# Side-chain swaps in a minibinder against an Actinomycetes short subunit dehydrogenase

The target is a short subunit dehydrogenase from Actinomycetes.

Target sequence: MRAGGTRSLRLNRDAQVDLAKAMLPLTPSGGRIVFVTSHQAHFIHEKSDVPAGYAPIARSKRAGEDALRALMPEFRSRGVGFTVVSGDMIDGTIIVRLLERRDASSVASRRAAGPLPTVEDFAAAIVTAAESDDADGRTIYVGGSDYLTSSAVG

Starting binder sequence: MKKRDDVVPEEYKDYPLLLELVDAVRKFPNVRIHQAMAGEPGNPLLAISLEDLPDEVYEKVQKKVVEIFKEHKKNGLPLPKAFLLVRLN

Folding the sequences together gives this model.
């Protein structure tokens, strides 16, 4: 991993905070800021079944999620909601194809637990999150996360 | 060569802001738009999903999107309740 930790935090935390702050005055009251992440990043502190090469990236994306959640009072003062959408492995994506080559057992384990959500499933959940009046700060999960727990016992 | 028809479903072809965003985003190197869409009538939202996008290009795309939204606001044009730029990688 080439200098991934510091660069990843700049891109996955600081830039996302800057984007949210820039978009907030451009978001009408009643609107919503939606942060899209993966189960591997979202659950990084609760589960340890993340490939070692991806762990720094996952931690930096979770740091971004946490930093945005900390901005919720500012969002709320503008009448803007905040929602997280956390995705499973998404069938047909480049990242799943890469995982099949580099960590085939992880993907096979996940497929054994049930079908992977499609890109269409994921897009629909994101649209639903954006249109929802749900409780502020809610996380919406697309697909299961059980595949993340299998290595914690070993 | 812009192939909006490959990534913008037919029902969303009349949303000018979405088309402007797609056109601008497609100009970045190594950008592949998976899908672009707008919400239902009365519930305006715009979503663009991207795949195979390097981190540093994604940040530049985000800044361009913000620039376009600021220009629309400055010109008194309506903005959606939500905009989502989703990276699939």
């Amino acid at each position: 991993m080439r200098a991934g930790g510091t660069r990843s935090l700049r891109l996955n935390r600081d830039a996302q905070v800057d984007l949210a702050k820039a978009m907030l005055p451009l978001t009408p009251s009643g609107g919503r800021i939606v942060f899209v992440t993966s189960h591997q990043a979202h659950f990084i502190h609760e589960k340890s079944d993340v490939p070692a090469g991806y762990a720094p990236i996952a931690r930096s994306k979770r740091a971004g999620e946490d930093a945005l959640r900390a901005l919720m009072p500012e969002f709320r003062s503008r009448g803007v909601g905040f929602t997280v959408v956390s995705g499973d492995m998404i069938d047909g994506t480049i990242i799943v194809r890469l995982l099949e080559r580099r960590d085939a057992s992880s993907v096979a384990s996940r497929r054994a637990a049930g079908p992977l959500p499609t890109v269409e499933d994921f897009a629909a959940a994101i649209v639903t999150a954006a249109e929802s009046d749900d409780a502020d700060g809610r996380t919406i999960y697309v697909g299961g996360s059980d595949y993340l727990t299998s290595s914690a016992v070993g | 060569m812009k192939k909006r028809d490959d990534v913008v479903p037919e029902e969303y072809k009349d949303y000018p802001l979405l088309l402007e965003l797609v056109d601008a985003v497609r100009k970045f190197p190594n950008v592949r738009i998976h899908q672009a869409m707008a919400g239902e009538p009365g519930n305006p939202l715009l979503a663009i999903s991207l795949e195979d996008l390097p981190d540093e290009v994604y940040e530049k795309v985000q800044k361009k999107v913000v620039e376009i939204f600021k220009e629309h606001k400055k010109n008194g044009l309506p903005l959606p309740k939500a905009f989502l730029l989703v990276r699939l990688n």

All structures and changes in binding described here are a computer model's predictions, and none is measured.

1. As for Leu79Glu, the binder is predicted to end up binding worse. Leu79, in a binder loop, rests against target Leu26, whereas glutamate only grazes target Leu26 and Pro28. Binder Gln62 also loses its hydrogen bond to target Gln16. A carboxylate probably suits this nonpolar patch poorly, and the starting sequence remains the working design.

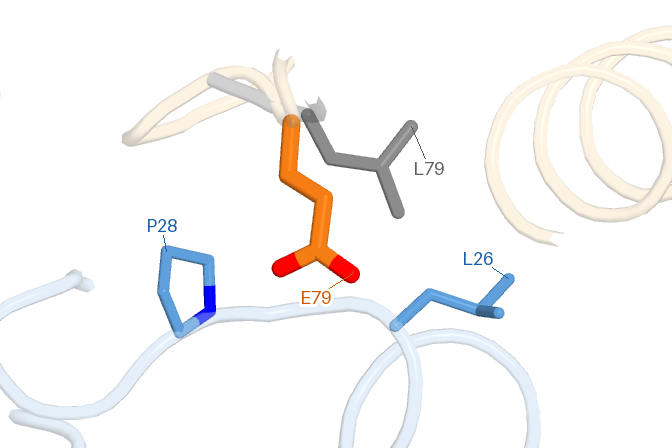
Leu79Glu is shown with the old side chain in gray, the new one in orange, and target Leu26 and Pro28 in blue. Here and below, any dashes link polar atoms that lie close in one sampled model; the description keeps to bonds found in a majority of the models.

2. For predicted binding to the target, Lys81Thr is detrimental. This loop position keeps its main-chain hydrogen bond to target Arg32, but the shorter threonine gives up the contact with target Gly31. The reach of lysine may be what matters, and Lys81 stays.

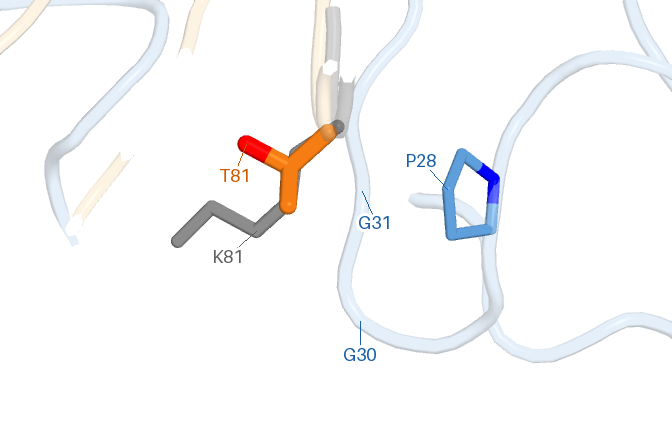
Lys81Thr is shown beside target Pro28, Gly30 and Gly31.

3. Carrying Pro44Ala, the binder is expected to attach more firmly. Neither residue at this loop position keeps a lasting contact with the target. Nearby, binder Glu40 gains a backbone hydrogen bond to target Glu131, while binder Gln62 loses its bond to target Gln16 and binder Val66 leaves target Met23. Removing the proline ring may let the loop settle differently. This mutant becomes the working design.

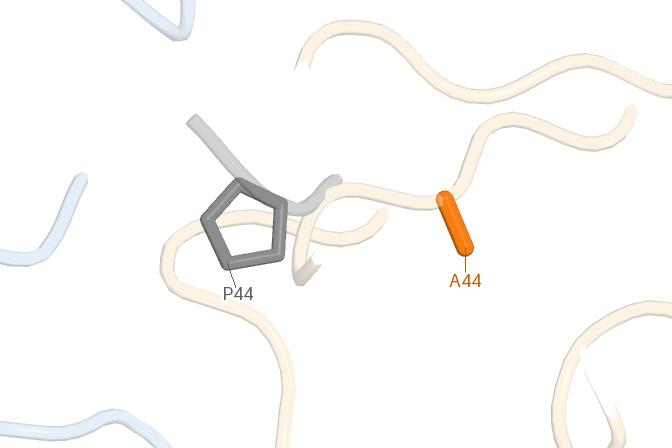
Pro44Ala is shown with the old binder laid onto the new pose and no target residue close enough to draw.

4. With Arg4Lys, the binder ends up binding worse in the model. The swap conserves the positive charge in a loop that has no stable contact with the target before or after, so the contacts do not explain the loss. Arg4 is retained.

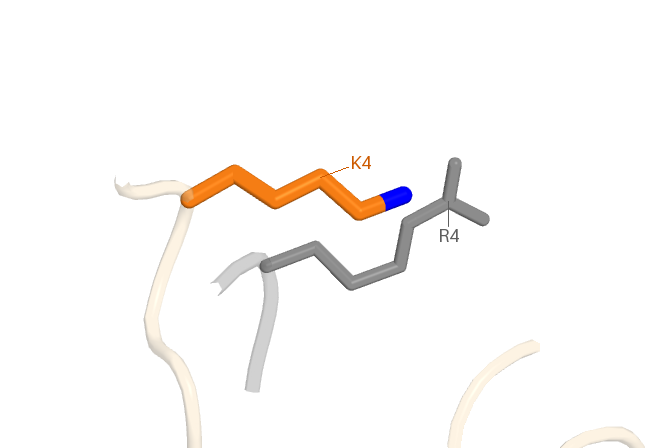
Arg4Lys is shown with no target residue in drawing range.

5. For computed binding, Val57Ile is roughly neutral. The position lies in the binder's second helix, and neither side chain engages the target, which is consistent with an extra methyl group making little difference. The working design keeps valine.

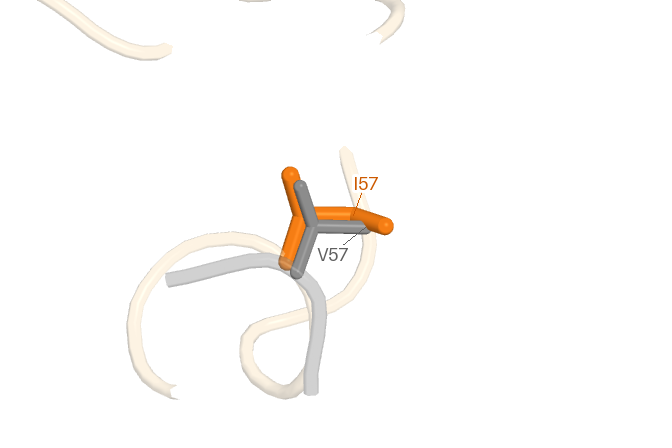
Val57Ile is shown with no target residue near enough to include.

6. Carrying Ala38Leu + Leu45Val + Leu84Trp + Asn89Glu, the binder is predicted to attach less firmly. In the loop after the first strand, position 38 stays clear of the target, and shortening Leu45 trades target Ala123 and Val127 for Ala130. On the third strand, Trp84 meets target Val34 and Ile126, as leucine does. The terminal Glu89 keeps the contact with target Ile95 and adds a salt bridge to target Lys61, a hydrogen bond to target Tyr54 and main-chain bonds to target Ile94 and Ile95. Elsewhere, binder Gln35 gains target Ala123, but binder Glu51 and Lys81 lose target Ile94 and Gly31, respectively. The new polar bonds evidently do not offset the costs, which cannot be assigned to any one swap. All four are dropped.

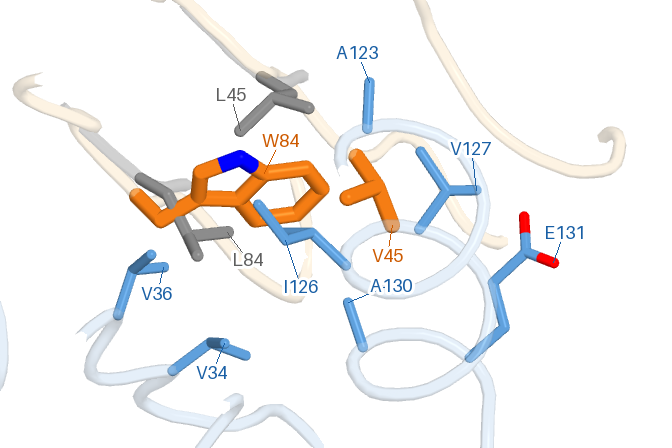
Leu84Trp and Leu45Val are shown with target Val34, Val36, Ala123, Ile126, Val127, Ala130 and Glu131.

7. As for Phe83Tyr, the modelled binder ends up binding far worse. Both rings on the third strand lie against target Met23, and binder Glu59 loses its contact with target Leu11. The added hydroxyl may be costly to bury in nonpolar surroundings, although the contacts hardly account for so large a drop. Phe83 stays.

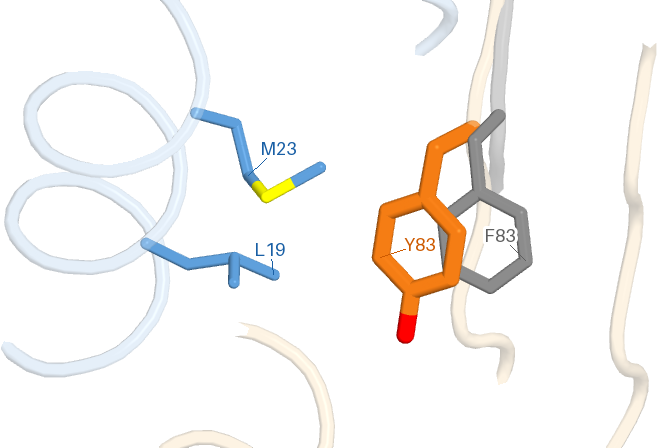
Phe83Tyr is shown next to target Leu19 and Met23.

8. For predicted binding, Val7Ile + Gln35Phe + Glu40Pro + Leu45Pro is beneficial. Loop position 7 remains off the interface, strand position 35 gives up faint contacts with target Glu120 and Ala123, and loop position 40 loses its hydrogen bond and packing with target Glu131. Pro45 sits against target Ala130 and Glu131, in place of leucine's partners Ala123 and Val127. Binder Ala36 and Ala38 take over those two residues as binder Met37 eases off Val127, and binder Asp52 replaces Glu51 against target Ile94. The prolines may shape the loop so that small side chains fit this target helix, but no swap is tested alone. All four enter the working design.

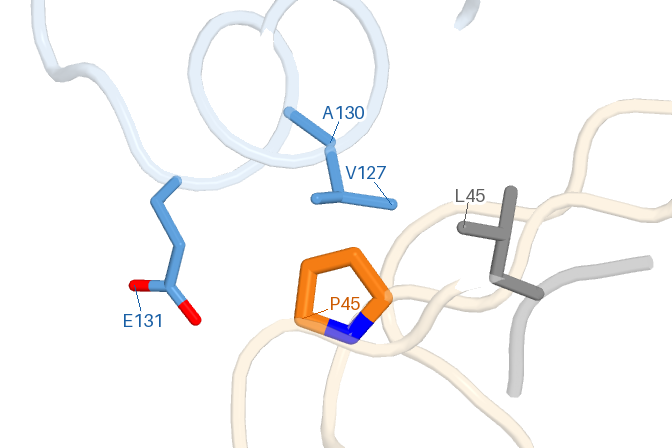
Leu45Pro is shown with target Val127, Ala130 and Glu131, with the old binder laid onto the new pose.

9. Carrying Leu19His, the binder is expected to hold the target less firmly. Neither side chain, in the binder's first helix, has a persistent target partner. Binder Lys81 gains a hydrogen bond to the backbone of target Glu131, and binder Arg32 moves away from the like-charged target Arg97. Neither change explains a loss, which might instead arise within the binder's own fold. Leucine is kept.

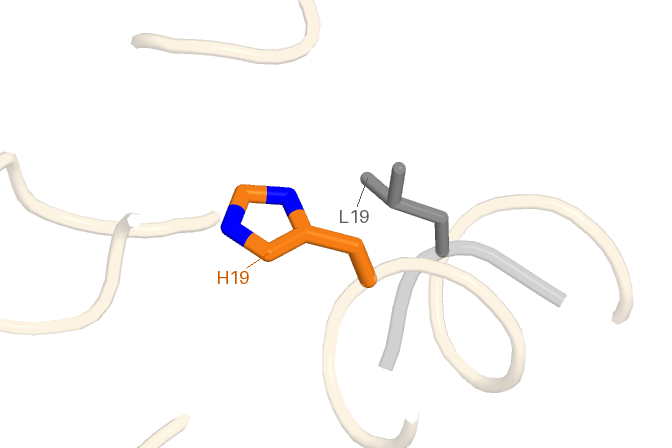
The binder swap Leu19His is shown with no target residue in drawing range.

10. With Ala38Val + Pro45Ala + Ala47Asp + Leu79Gln, predicted binding ends up far worse. Loop positions 38 and 45 go from close packing across target Val127, Ala130 and Glu131 to glancing contact. On the second strand, Asp47 presses a charge against target Val127, which alanine only brushes, and Gln79 leaves target Leu26 for Pro28. Binder Met37 also replaces Ala36 against target Ala123. Looser packing and polar groups on nonpolar surfaces are plausible causes, though their shares cannot be separated. The working design is unchanged.

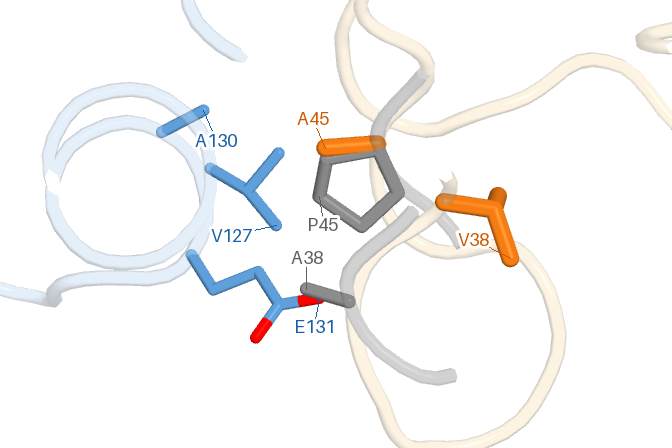
Pro45Ala and Ala38Val are shown with target Val127, Ala130 and Glu131.

11. For computed binding, Val57Ile is detrimental when repeated in the current working design. This helix position still does not engage the target. However, binder Met37 displaces Ala36 and Ala38 from target Ala123 and Val127, binder Asp52 loses target Ile94, and binder Phe35 gains target Val119. The contrast with mutant 5 suggests an indirect effect that depends on the surrounding sequence. Val57 stays.

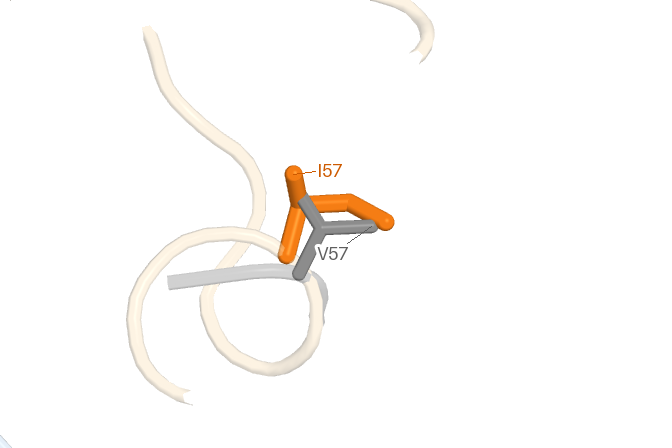
Val57Ile is shown without target residues, as none lies close enough.

12. Carrying Pro41Asp, the modelled binder attaches less firmly. Neither loop residue makes a sustained contact with the target, so the contacts offer no explanation. Proline restricts the backbone and may help hold the loop's shape here. It is retained.

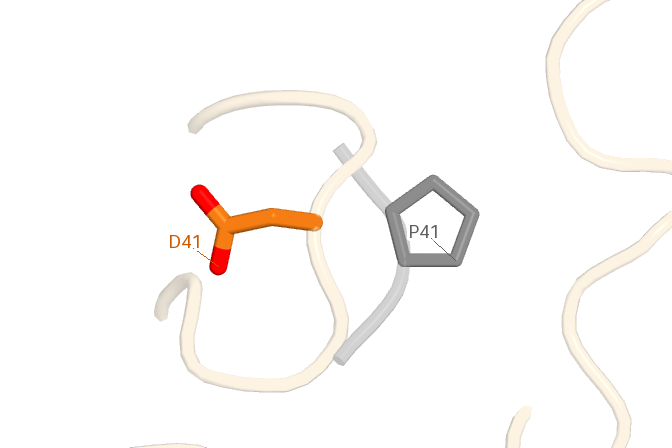
Pro41Asp is shown with no target residue near enough to draw.

13. As for Met37Trp, the binder is predicted to end up binding worse. On the first strand, methionine only skims target Val127, whereas tryptophan lies firmly against it. Binder Ala38 loses that same valine, and binder Lys81 and Ala82 lose target Glu131 and Arg32, respectively, although binder Glu51 regains target Ile94. The bulky ring seems to gain its contact at the expense of others, and the swap is dropped.

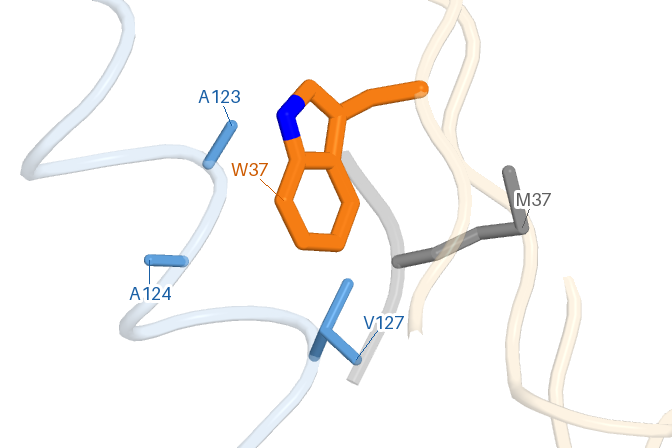
Met37Trp is shown with target Ala123, Ala124 and Val127, with the old binder laid onto the new pose.

14. For predicted binding to the target, Ala47Ser is beneficial. Alanine on the second strand lightly contacts target Ile126 and Val127, and serine extends this light contact to target Ala123. No hydrogen bond to the target appears, so the reason is uncertain, but a slightly larger, uncharged side chain may fit the space better. Ser47 joins the working design.

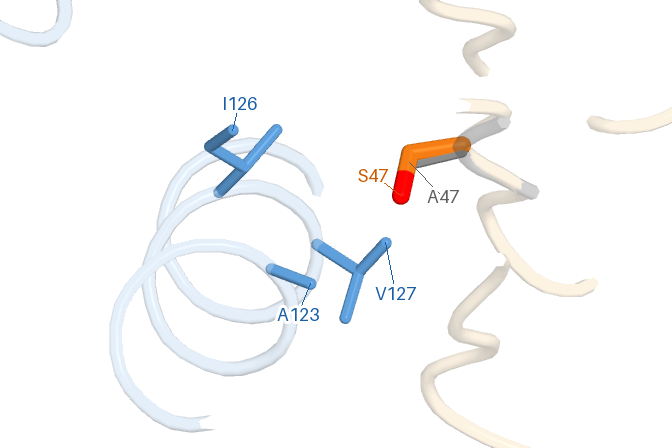
Ala47Ser is shown beside target Ala123, Ile126 and Val127.

15. Carrying Gln62Lys, the binder is expected to attach far less firmly. Gln62, in the second helix, hydrogen-bonds to the backbone of target Ala15 and nestles against that residue and target Leu19. Lysine instead forms a salt bridge with target Asp18, and the pose shifts. Binder Asp52 and Asp55 gain salt bridges to target Arg7 and Arg10, and binder Tyr58 bonds to target Asp18, but binder His34 and Ala36 lose target Val119 and Ala123. The added charge pairs apparently cannot replace the original fit. Gln62 stays.

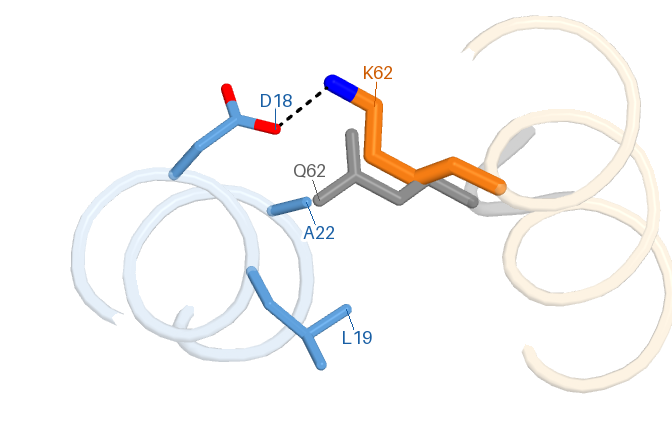
Gln62Lys is shown with target Asp18, Leu19 and Ala22, with the old binder laid onto the new pose.

16. With Asp52Glu + Glu59Arg + Phe69Thr + Lys70Ala, computed binding ends up far worse. Loop position 52 keeps its contact with target Ile94. In the second helix, Arg59 turns a like-charge approach to target Asp18 into a salt bridge and meets target Ala15, but forfeits the bridge to target Arg10. Thr69 keeps target Met23 and adds target Leu26, which position 70 still touches. Binder Val66 gains target Met23, while binder Gln62 and Leu79 lose target Ala15 and Leu26, respectively. The smaller residues at 69 and 70 may cover this nonpolar patch less well, but no swap is isolated and none is kept.

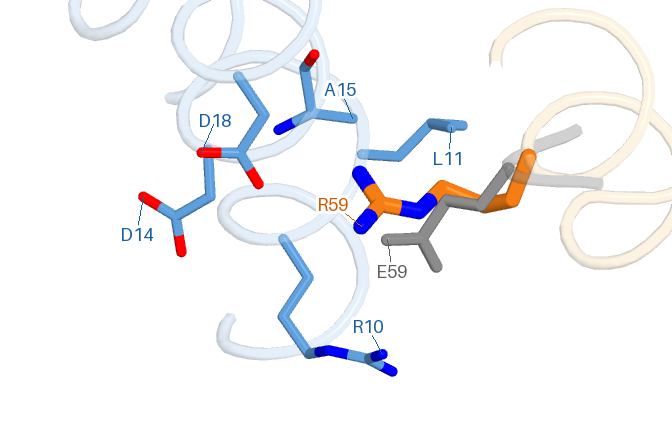
Glu59Arg is shown with target Arg10, Leu11, Asp14, Ala15 and Asp18.

The best design overall is mutant 14, which carries Val7Ile + Gln35Phe + Glu40Pro + Pro44Ala + Leu45Pro + Ala47Ser. It is predicted to bind far better than the starting design, and its interface is modelled with confidence.

Final binder sequence: MKKRDDIVPEEYKDYPLLLELVDAVRKFPNVRIHFAMAGPPGNAPLSISLEDLPDEVYEKVQKKVVEIFKEHKKNGLPLPKAFLLVRLN

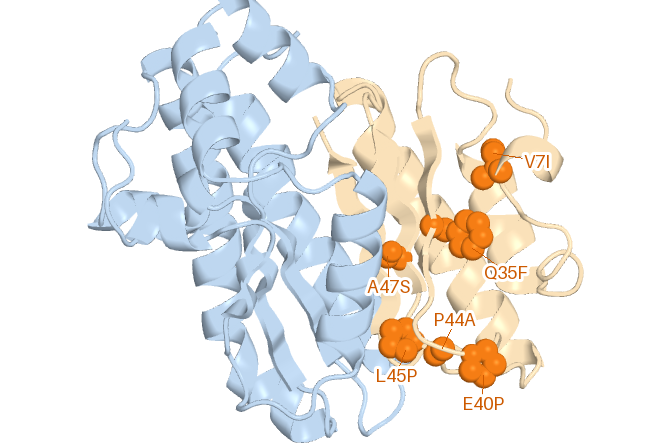
The final complex is shown with the target in pale blue, the binder in pale orange and the side chains that differ from the start as orange spheres.

The predictions favor a binder that covers the target's nonpolar surfaces with matching side chains. Binder Phe69 and Phe83 lie on target Met23, while binder Leu79, Lys70 and Lys73 surround target Leu26. Aliphatic residues at binder positions 84, 86 and 88 meet target Val34, Val36, Phe122 and Ile126, and binder Lys81 pairs its backbone with target Arg32. In the second helix, the favored design has neutral glutamine at 62, bonded to the backbone of target Ala15, and acidic residues at 55 and 59, facing target Arg7 and Arg10. Along the target helix from Ala123 to Glu131, it uses compact binder residues: Ala36, Ala38, Pro45 and Ser47.

The predictions argue against an acidic residue at binder position 79, threonine at 81, a ring hydroxyl at 83, tryptophan's bulk at 37 and lysine at 62, even where a swap adds salt bridges. They also favor Arg4, Leu19, Pro41, Ala44 and Val57 in the binder over the alternatives tried, so a position without direct target contact should not be assumed free to change.